Designing a nanobody against a PqqD family peptide chaperone

The target is the HPr-rel-A system PqqD family peptide chaperone from Zoogloeaceae: MNGPSAPQPHLLEAVWEDGAALYDRRSGDTHLLDTFTLAVLHAARAVGADPAAIHARLADSGNPQEYELSRIESALDQLMAAHLL

The starting nanobody, numbered sequentially along its chain: QVQLVETGGGLVQAGGSLRLSCVASGGTSSILIMGWFRQAPGKERDFVAGIFLKIGETYYQDSVKGRFTISRDNAKNTVYLQMNSLKPEDTAVYYCKATLRGRGSLSKGEDVWGRGTLVTVSS

Predicted structure:
């Protein structure tokens, strides 16, 4: 199911100009993300892990052609494998 | 290789204060985040506080928010944990952790741990 995901209160997020860190309070792991992957994560939380819906959301936010569908799909696969979605 | 040394632990009465220090050495330019974790007897290691060194942004476990403050001194490669209004449940070995730079669009940061410093809060 690709609907909006529930909040993840166990993840603490720090964001800087060119990346982010997510700390998982349950596992103790820290995940380091670039700005593109962070944008995909935030979009997936809002609209679900659906590449087309994510693409539409990111295009509406003023970054239309930087977010190719195949790149979004790759970021989603990585995020799901890391259990961040 | 990055190494971390904690100091400042000890015995304190409830309501008291302690300041922990963590000095980093070796390859410190690769450190993105430093933080404190604690392990009480019979419990798993649990997050306390963290700081992103480049911008100074801080994070706290809810149970310590308002009582503990993490800070940094970049010139000394040191982070501090100021612990105020201490309670017996704060008794634990406190560990410093550093998370090193990763590569790629998504990576798990490499963690380095200190040996720990014991904090005992008497009732």
């Amino acid at each position: 199911m690709n609907g909006p995901s529930a909040p993840q209160p166990h993840l603490l997020e720090a964001v800087w100009e060119d990346g982010a860190a997510l700390y998982d309070r349950r596992s103790g792991d820290t995940h380091l993300l670039d700005t593109f992957t962070l944008a995909v994560l935030h979009a997936a939380r809002a609209v679900g892990a659906d590449p087309a819906a994510i693409h539409a959301r990111l295009a509406d936010s003023g970054n239309p052609q930087e977010y190719e569908l195949s790149r979004i799909e790759s970021a989603l696969d990585q995020l799901m494998a890391a259990h961040l979605l | 290789q990055v190494q971390l040394v904690e100091t400042g632990g000890g015995l304190v009465q409830a309501g008291g204060s302690l300041r922990l220090s963590c000095v980093a050495s070796g390859g410190t330019s690769s450190i993105l985040i430093m933080g404190w974790f604690r392990q009480a007897p019979g419990k798993e290691r649990d997050f306390v506080a963290g700081i992103f060194l480049k911008i100074g942004e801080t994070y706290y476990q809810d149970s310590v928010k308002g009582r503990f403050t993490i800070s940094r001194d970049n010139a000394k490669n040191t982070v501090y944990l100021q612990m105020n209004s201490l309670k017996p449940e704060d008794t634990a070995v406190y560990y410093c952790k550093a998370t090193l730079r990763g590569r790629g669009s998504l990576s798990k940061g490499e963690d380095v741990w200190g040996r720990g410093t014991l904090v005992t809060v008497s009732s």

All structures and binding outcomes here are computational predictions, not measurements.

1. Problem: The starting design is our first reference. In its CDR3 loop, Gly102 grazes target Leu32 and Gly109 forms a backbone hydrogen bond with target Thr30. Is G102R+G109A a predicted gain, loss or wash? Solution: A wash, so the reference stays. Ala109 keeps the bond and adds packing on target Thr30 and Leu32, Arg102 remains peripheral, and binder Arg101 gains a salt bridge to target Asp18. The extra contacts bring no clear benefit.

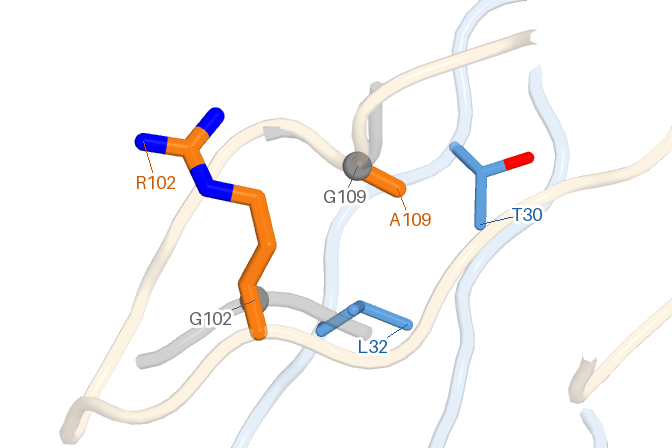
G102R+G109A beside target Thr30 and Leu32, with old side chains in gray, new ones in orange and target residues in blue. Throughout, dashed lines are the polar contacts of just the one model drawn; the text goes by what most predictions agree on, which may be fewer bonds.

2. Problem: Binder Tyr59, in CDR2, lies against target Leu12, Glu13 and Ala14, hydrogen bonding to the backbone of the last two. Does Y59L improve predicted binding over the reference? Solution: No, it is on a par and is not kept. Leu59 touches only target Leu12, which suggests that the tyrosine's hydrogen bonds are dispensable.

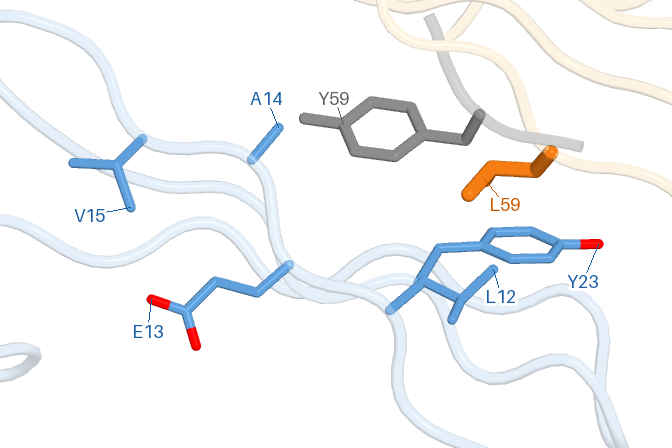
Y59L with target Leu12, Glu13, Ala14, Val15 and Tyr23.

3. Problem: Binder Gly102 only skims target Leu32. Is G102D expected to enhance or reduce affinity? Solution: Neither, and the reference stands. Asp102 stays marginal. Elsewhere, binder Lys54 pairs with target Asp18 and binder Tyr59 meets target Tyr23, while the hydrogen bonds from Tyr59 and Gly109 disappear. These shifts may cancel out.

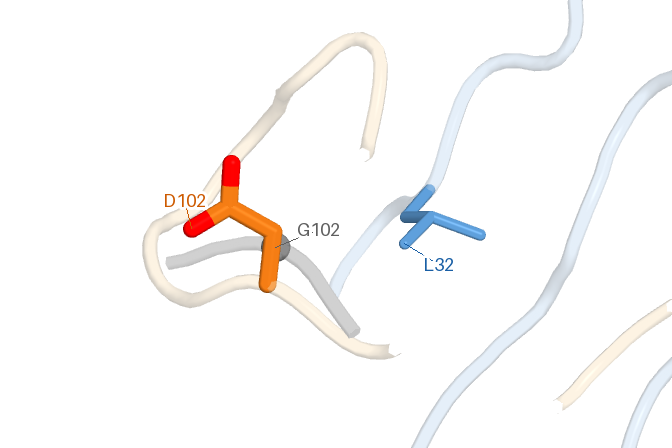
G102D beside target Leu32.

4. Problem: Binder Ser105 hydrogen bonds to target Asp34, Thr37 and Gln78, binder Leu106 nestles against target Leu33, Gln78 and Leu79, and binder Ser107 pairs with the backbone of target Leu32. What does S105K+L106Q+S107H do to the complex's predicted strength? Solution: It weakens it and is dropped. No reliable binding arrangement emerges. Crowding or the loss of a hydrophobic anchor could be responsible, but the substitutions cannot be separated.

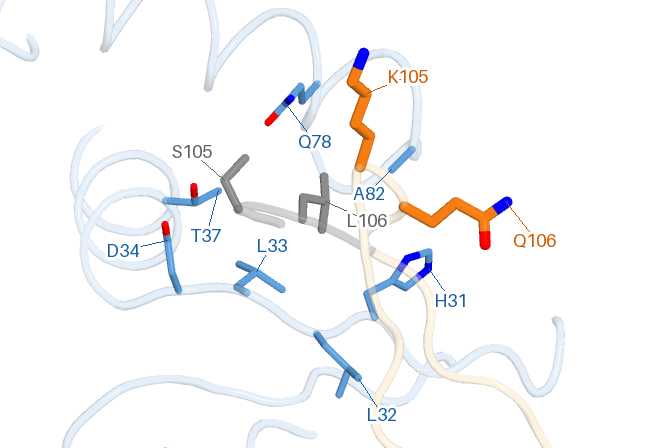
S105K and L106Q laid onto the earlier design's pose, near target Leu33, Asp34, Thr37 and Gln78.

5. Problem: Binder Ser107 and Gly109 bond through their backbones to target Leu32 and Thr30. Does S107A+G109A cost any predicted binding? Solution: No, binding holds, and the reference is unchanged. Both bonds survive, and Ala109 again rests on those target residues. The serine hydroxyl seems unnecessary, as fits a pairing made by main-chain atoms.

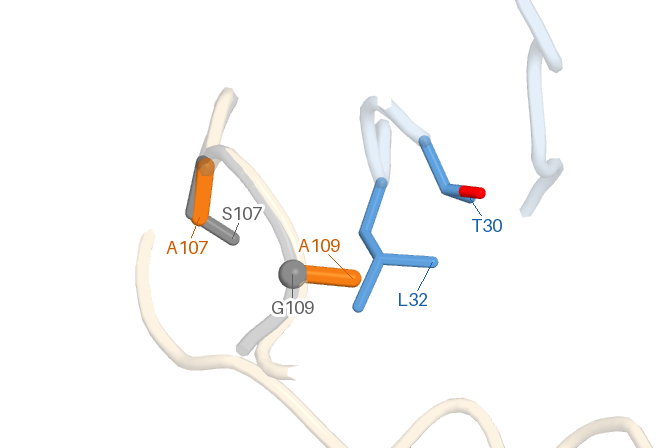
S107A+G109A with target Thr30 and Leu32.

6. Problem: Binder Ser105 bonds to target Asp34 and Thr37 through its backbone and also reaches target Gln78. Is S105F a predicted gain, loss or wash? Solution: A loss, so serine stays. The model cannot place this variant with confidence. A phenyl ring is probably too bulky where the loop runs so close to the target.

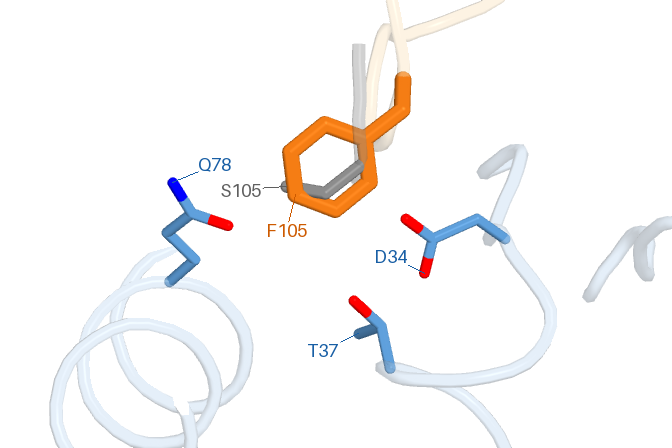
S105F near target Asp34, Thr37 and Gln78.

7. Problem: Binder Ser107 holds target Leu32 by a backbone hydrogen bond. Does S107V bind better than the reference in the prediction? Solution: Yes, and it becomes the reference. Val107 keeps the bond and packs against Leu32. Binder Ile55 picks up target Trp16 and binder Leu106 adds target Leu84, though binder Tyr59 leaves target Leu12. Valine favors extended strands and offers more hydrophobic surface than serine or alanine, which likely suits pairing with this target strand.

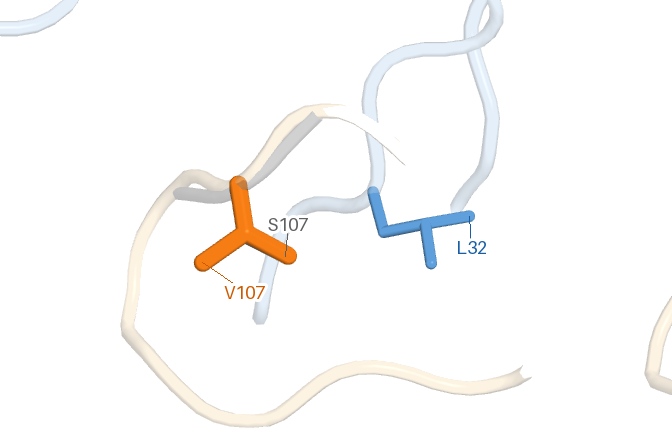
S107V beside target Leu32.

8. Problem: Binder Gly104 has no lasting target contact, binder Leu106 sits among target Leu33, Gln78, Leu79 and Leu84, and binder Val107 grips target Leu32. Is G104M+L106F+V107R expected to enhance or reduce affinity? Solution: To reduce it sharply, so it is discarded. The docking becomes uncertain. Every side chain grows, and a charge replaces the helpful valine, so several causes are plausible.

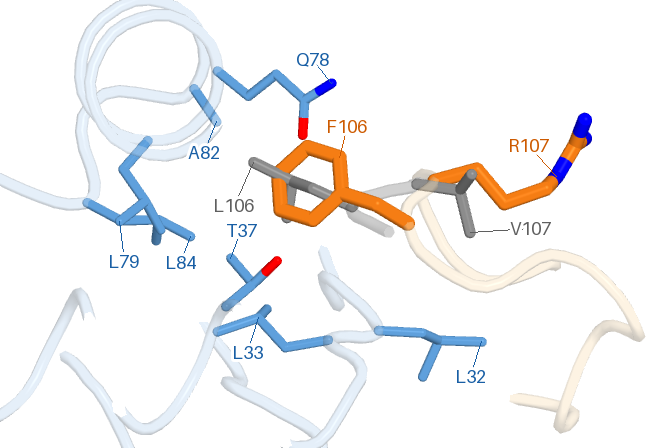
L106F and V107R with target Leu32, Leu33, Gln78, Leu79 and Leu84.

9. Problem: Binder Arg101 makes no persistent contact, while binder Lys108 lies along target Asp29 and forms a salt bridge with it. What does R101Y+K108S do to the modelled complex? Solution: It weakens it, and the reference stays. No dependable pose is found. Serine has neither lysine's reach nor its charge, a likely handicap beside Asp29, although Tyr101 may share the blame.

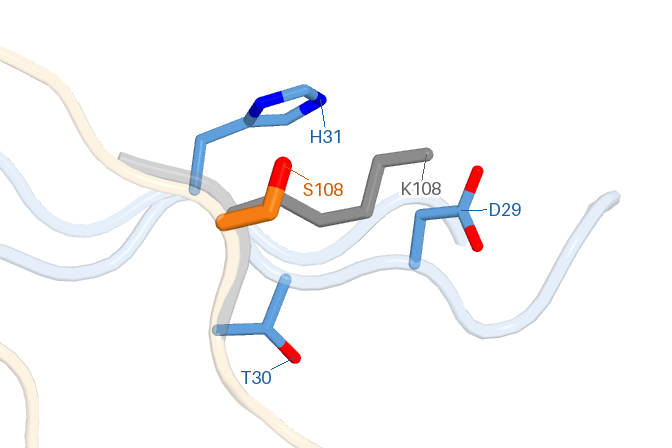
K108S near target Asp29, Thr30 and His31.

10. Problem: Binder Arg101 still lacks a steady partner, and binder Ser105 bonds to target Asp34, Thr37 and Gln78. Does R101S+S105P cost any predicted binding? Solution: No, it gains, giving a new reference. Pro105 retains the backbone bonds to Asp34 and Thr37 but not the Gln78 bond. Ser101 brushes target Leu32, and binder Ile55 leaves target Trp16. Compact, rigid proline may hold the loop in its binding shape, though either substitution could supply the gain.

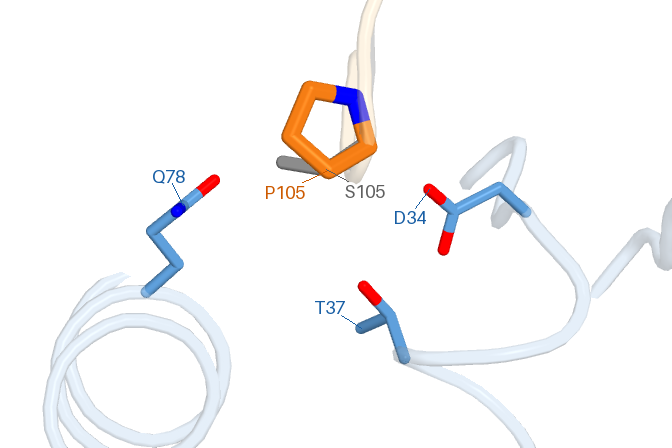
S105P with target Asp34, Thr37 and Gln78.

11. Problem: Binder Gly102 remains at the fringe of target Leu32. Is G102W a predicted gain, loss or wash? Solution: A large loss, and it is set aside. Trp102 makes hardly more contact than glycine, so the contacts do not explain the drop. A bulky, rigid ring might disturb the loop's shape.

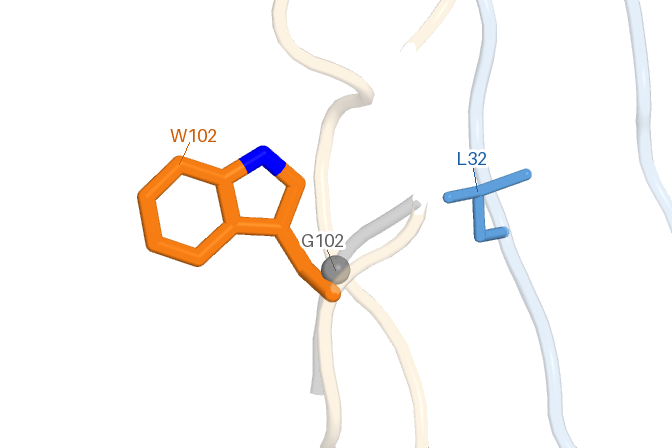
G102W beside target Leu32.

12. Problem: Binder Pro105 makes backbone hydrogen bonds with target Asp34 and Thr37. Does P105Y improve on the reference's predicted binding? Solution: No, binding declines steeply, and proline stays. The variant has no trustworthy pose. Like phenylalanine earlier, tyrosine seems too large for this position.

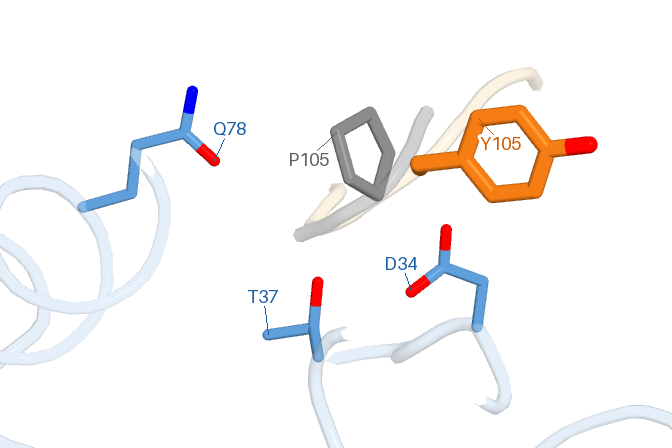
P105Y near target Asp34, Thr37 and Gln78.

13. Problem: Binder Gly102 skirts target Leu32, and binder Pro105 bonds to target Asp34 and Thr37. Is G102F+P105H expected to enhance or reduce affinity? Solution: To reduce it greatly, so neither is kept. His105 preserves the backbone bonds and even adds packing and a hydrogen bond with Asp34, while Phe102 stays peripheral. The contacts do not account for the result, but aromatic rings have already fared poorly at each position alone.

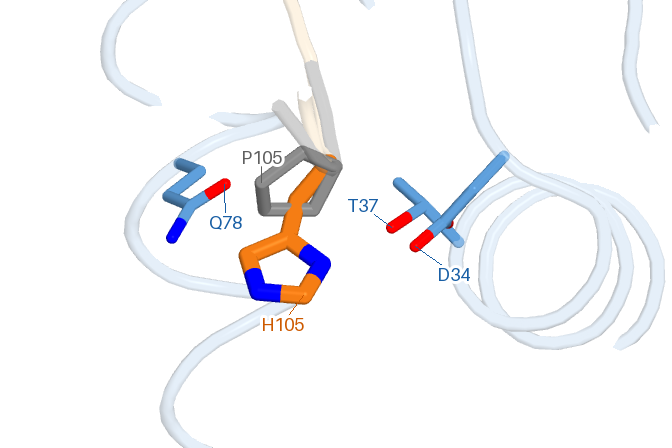
P105H with target Asp34, Thr37 and Gln78.

14. Problem: Binder Ser101 lightly touches target Leu32, and binder Leu106 fills the space by target Leu33, Gln78, Leu79 and Leu84. What does S101A+L106G do to the complex's predicted strength? Solution: It weakens it severely and is dropped. The binder's placement becomes unreliable. Glycine would leave that largely hydrophobic pocket empty, making it the likelier cause, though it is not tested alone.

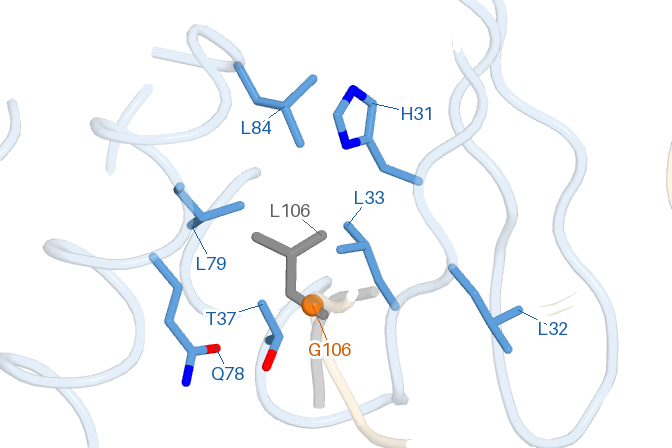
L106G with target Leu33, Gln78, Leu79 and Leu84.

15. Problem: Binder Gly104 just reaches target Asp34, and binder Lys108 forms its salt bridge with target Asp29. Does G104S+K108H cost any predicted binding? Solution: Yes, a great deal, so the reference stands. No convincing pose results. Histidine is shorter than lysine and mostly uncharged, while serine may restrict a backbone turn that glycine allows. Either could matter.

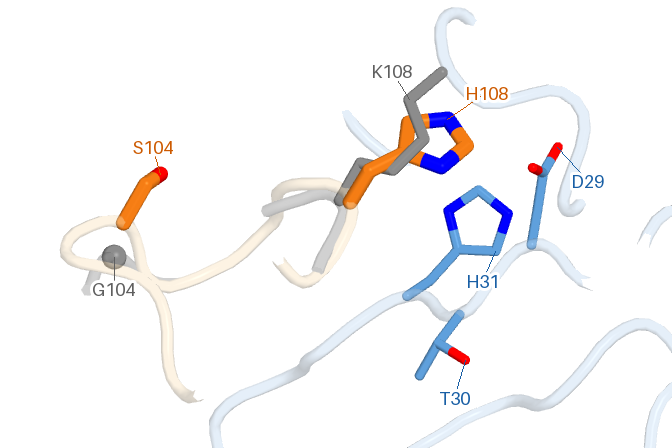
G104S+K108H near target Asp29, Thr30 and His31.

16. Problem: The binder's own Leu32, in CDR1, touches target Leu32. Binder Tyr59 now rests on target Leu12, Glu13 and Ala14, bonding to the Glu13 backbone. Is L32V+Y59F a predicted gain, loss or wash? Solution: A gain, and both carry forward. Val32 keeps its contact, and Phe59 settles on target Leu12 and Tyr23. Binder Phe52 gains target Tyr23 as binder Phe37 loses it, and binder Ile55 meets target Ala14. Better hydrophobic packing may be the reason, with the credit unassigned between the pair.

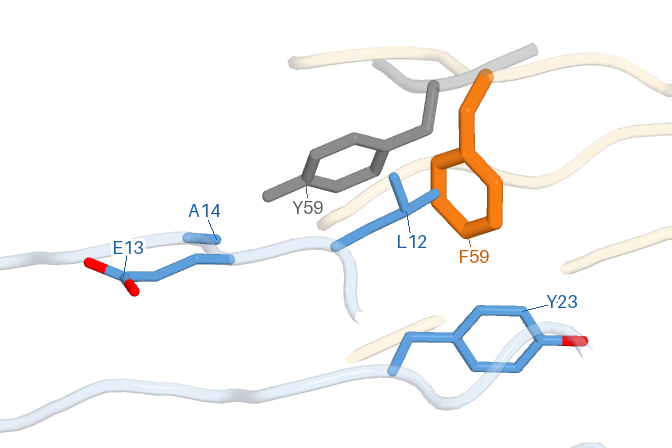
Y59F with target Leu12, Glu13, Ala14 and Tyr23.

17. Problem: Binder Lys54 lies on target Trp16, and binder Leu100 glances off target Leu32. Does K54Y+L100A improve predicted binding over the reference? Solution: No, it is about level and is not adopted. Both contacts persist much as before. A tyrosine ring and a lysine's carbon chain may cover the tryptophan similarly well.

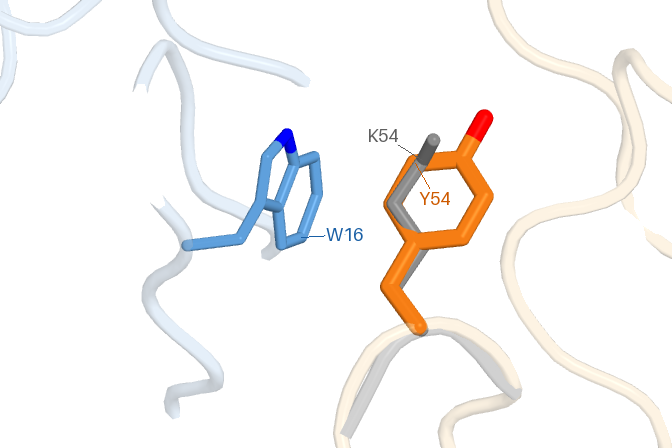
K54Y beside target Trp16.

18. Problem: Binder Lys97 hydrogen bonds to the backbone of target Gly28, while binder Leu100 and Gly102 scarcely reach target Leu32. Is K97R+L100P+G102M expected to enhance or reduce affinity? Solution: To enhance it, making this the reference. Arg97 keeps the bond, Pro100 stays marginal and Met102 packs on Leu32, while binder Phe52 loses target Ala21. Flexible, nonpolar methionine may settle where charged and aromatic side chains do not, and proline may stiffen the loop, but no substitution is isolated.

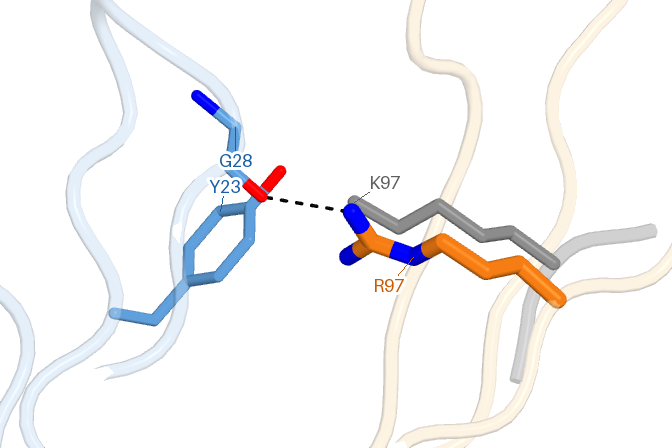
K97R with target Tyr23 and Gly28.

19. Problem: Binder Phe59 covers target Leu12 and Tyr23, and binder Leu106 occupies the pocket of target Leu33, Gln78, Leu79 and Leu84. What does F59W+L106E do to the modelled complex? Solution: It weakens it greatly and is rejected. The pose is no longer well defined. Burying a negative charge among leucines is probably costly, and the larger Trp59 may contribute too.

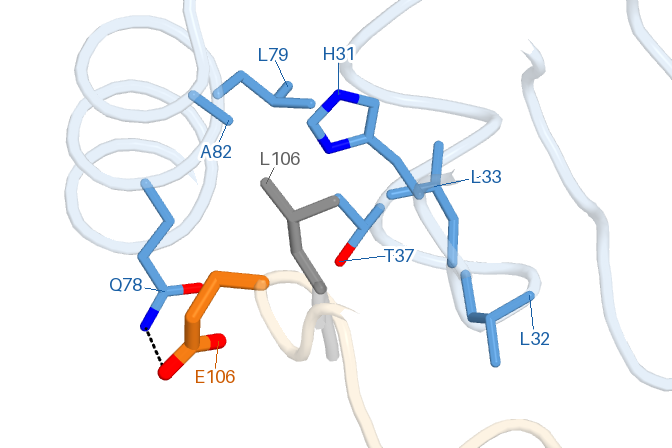
L106E with target Leu33, Gln78, Leu79 and Ala82.

The best design overall is variant 18, which carries L32V+Y59F+K97R+L100P+R101S+G102M+S105P+S107V. It has a confidently modelled interface and is predicted to bind far better than the start.

Its sequence: QVQLVETGGGLVQAGGSLRLSCVASGGTSSIVIMGWFRQAPGKERDFVAGIFLKIGETFYQDSVKGRFTISRDNAKNTVYLQMNSLKPEDTAVYYCRATPSMRGPLVKGEDVWGRGTLVTVSS

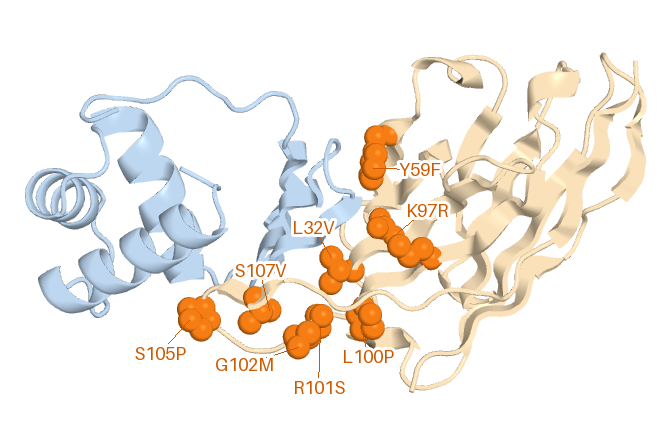
The final complex, with the target in pale blue, the binder in pale orange and side chains that differ from the start as orange spheres.

The predictions favor a CDR3 that runs along the target's strand, with binder Pro105, Val107 and Gly109 bonding to the backbone of target Asp34, Leu32 and Thr30. Position 105 suits a compact residue such as proline or serine. Leucine at 106 fits the pocket around target Leu33, Leu79 and Leu84, and every variant replacing it does worse, though always alongside other changes. Valine at 107, the only gain traced to a single substitution, covers target Leu32 with help from binder Val32 and Met102. Lysine looks preferable at 108, although it ends up packing on target Asp29 without the salt bridge. Lysine or arginine at 97 can reach the backbone of target Gly28.

Beyond CDR3, the predictions favor hydrophobic cover for target Leu12, Ala14 and Tyr23, supplied chiefly by binder Phe52, Ile55 and Phe59, while binder 54 accepts lysine or tyrosine against target Trp16. They argue against aromatic rings at binder 102 and 105 and, less directly, against replacing Gly104, Leu106 or Lys108 or putting histidine or arginine at 107.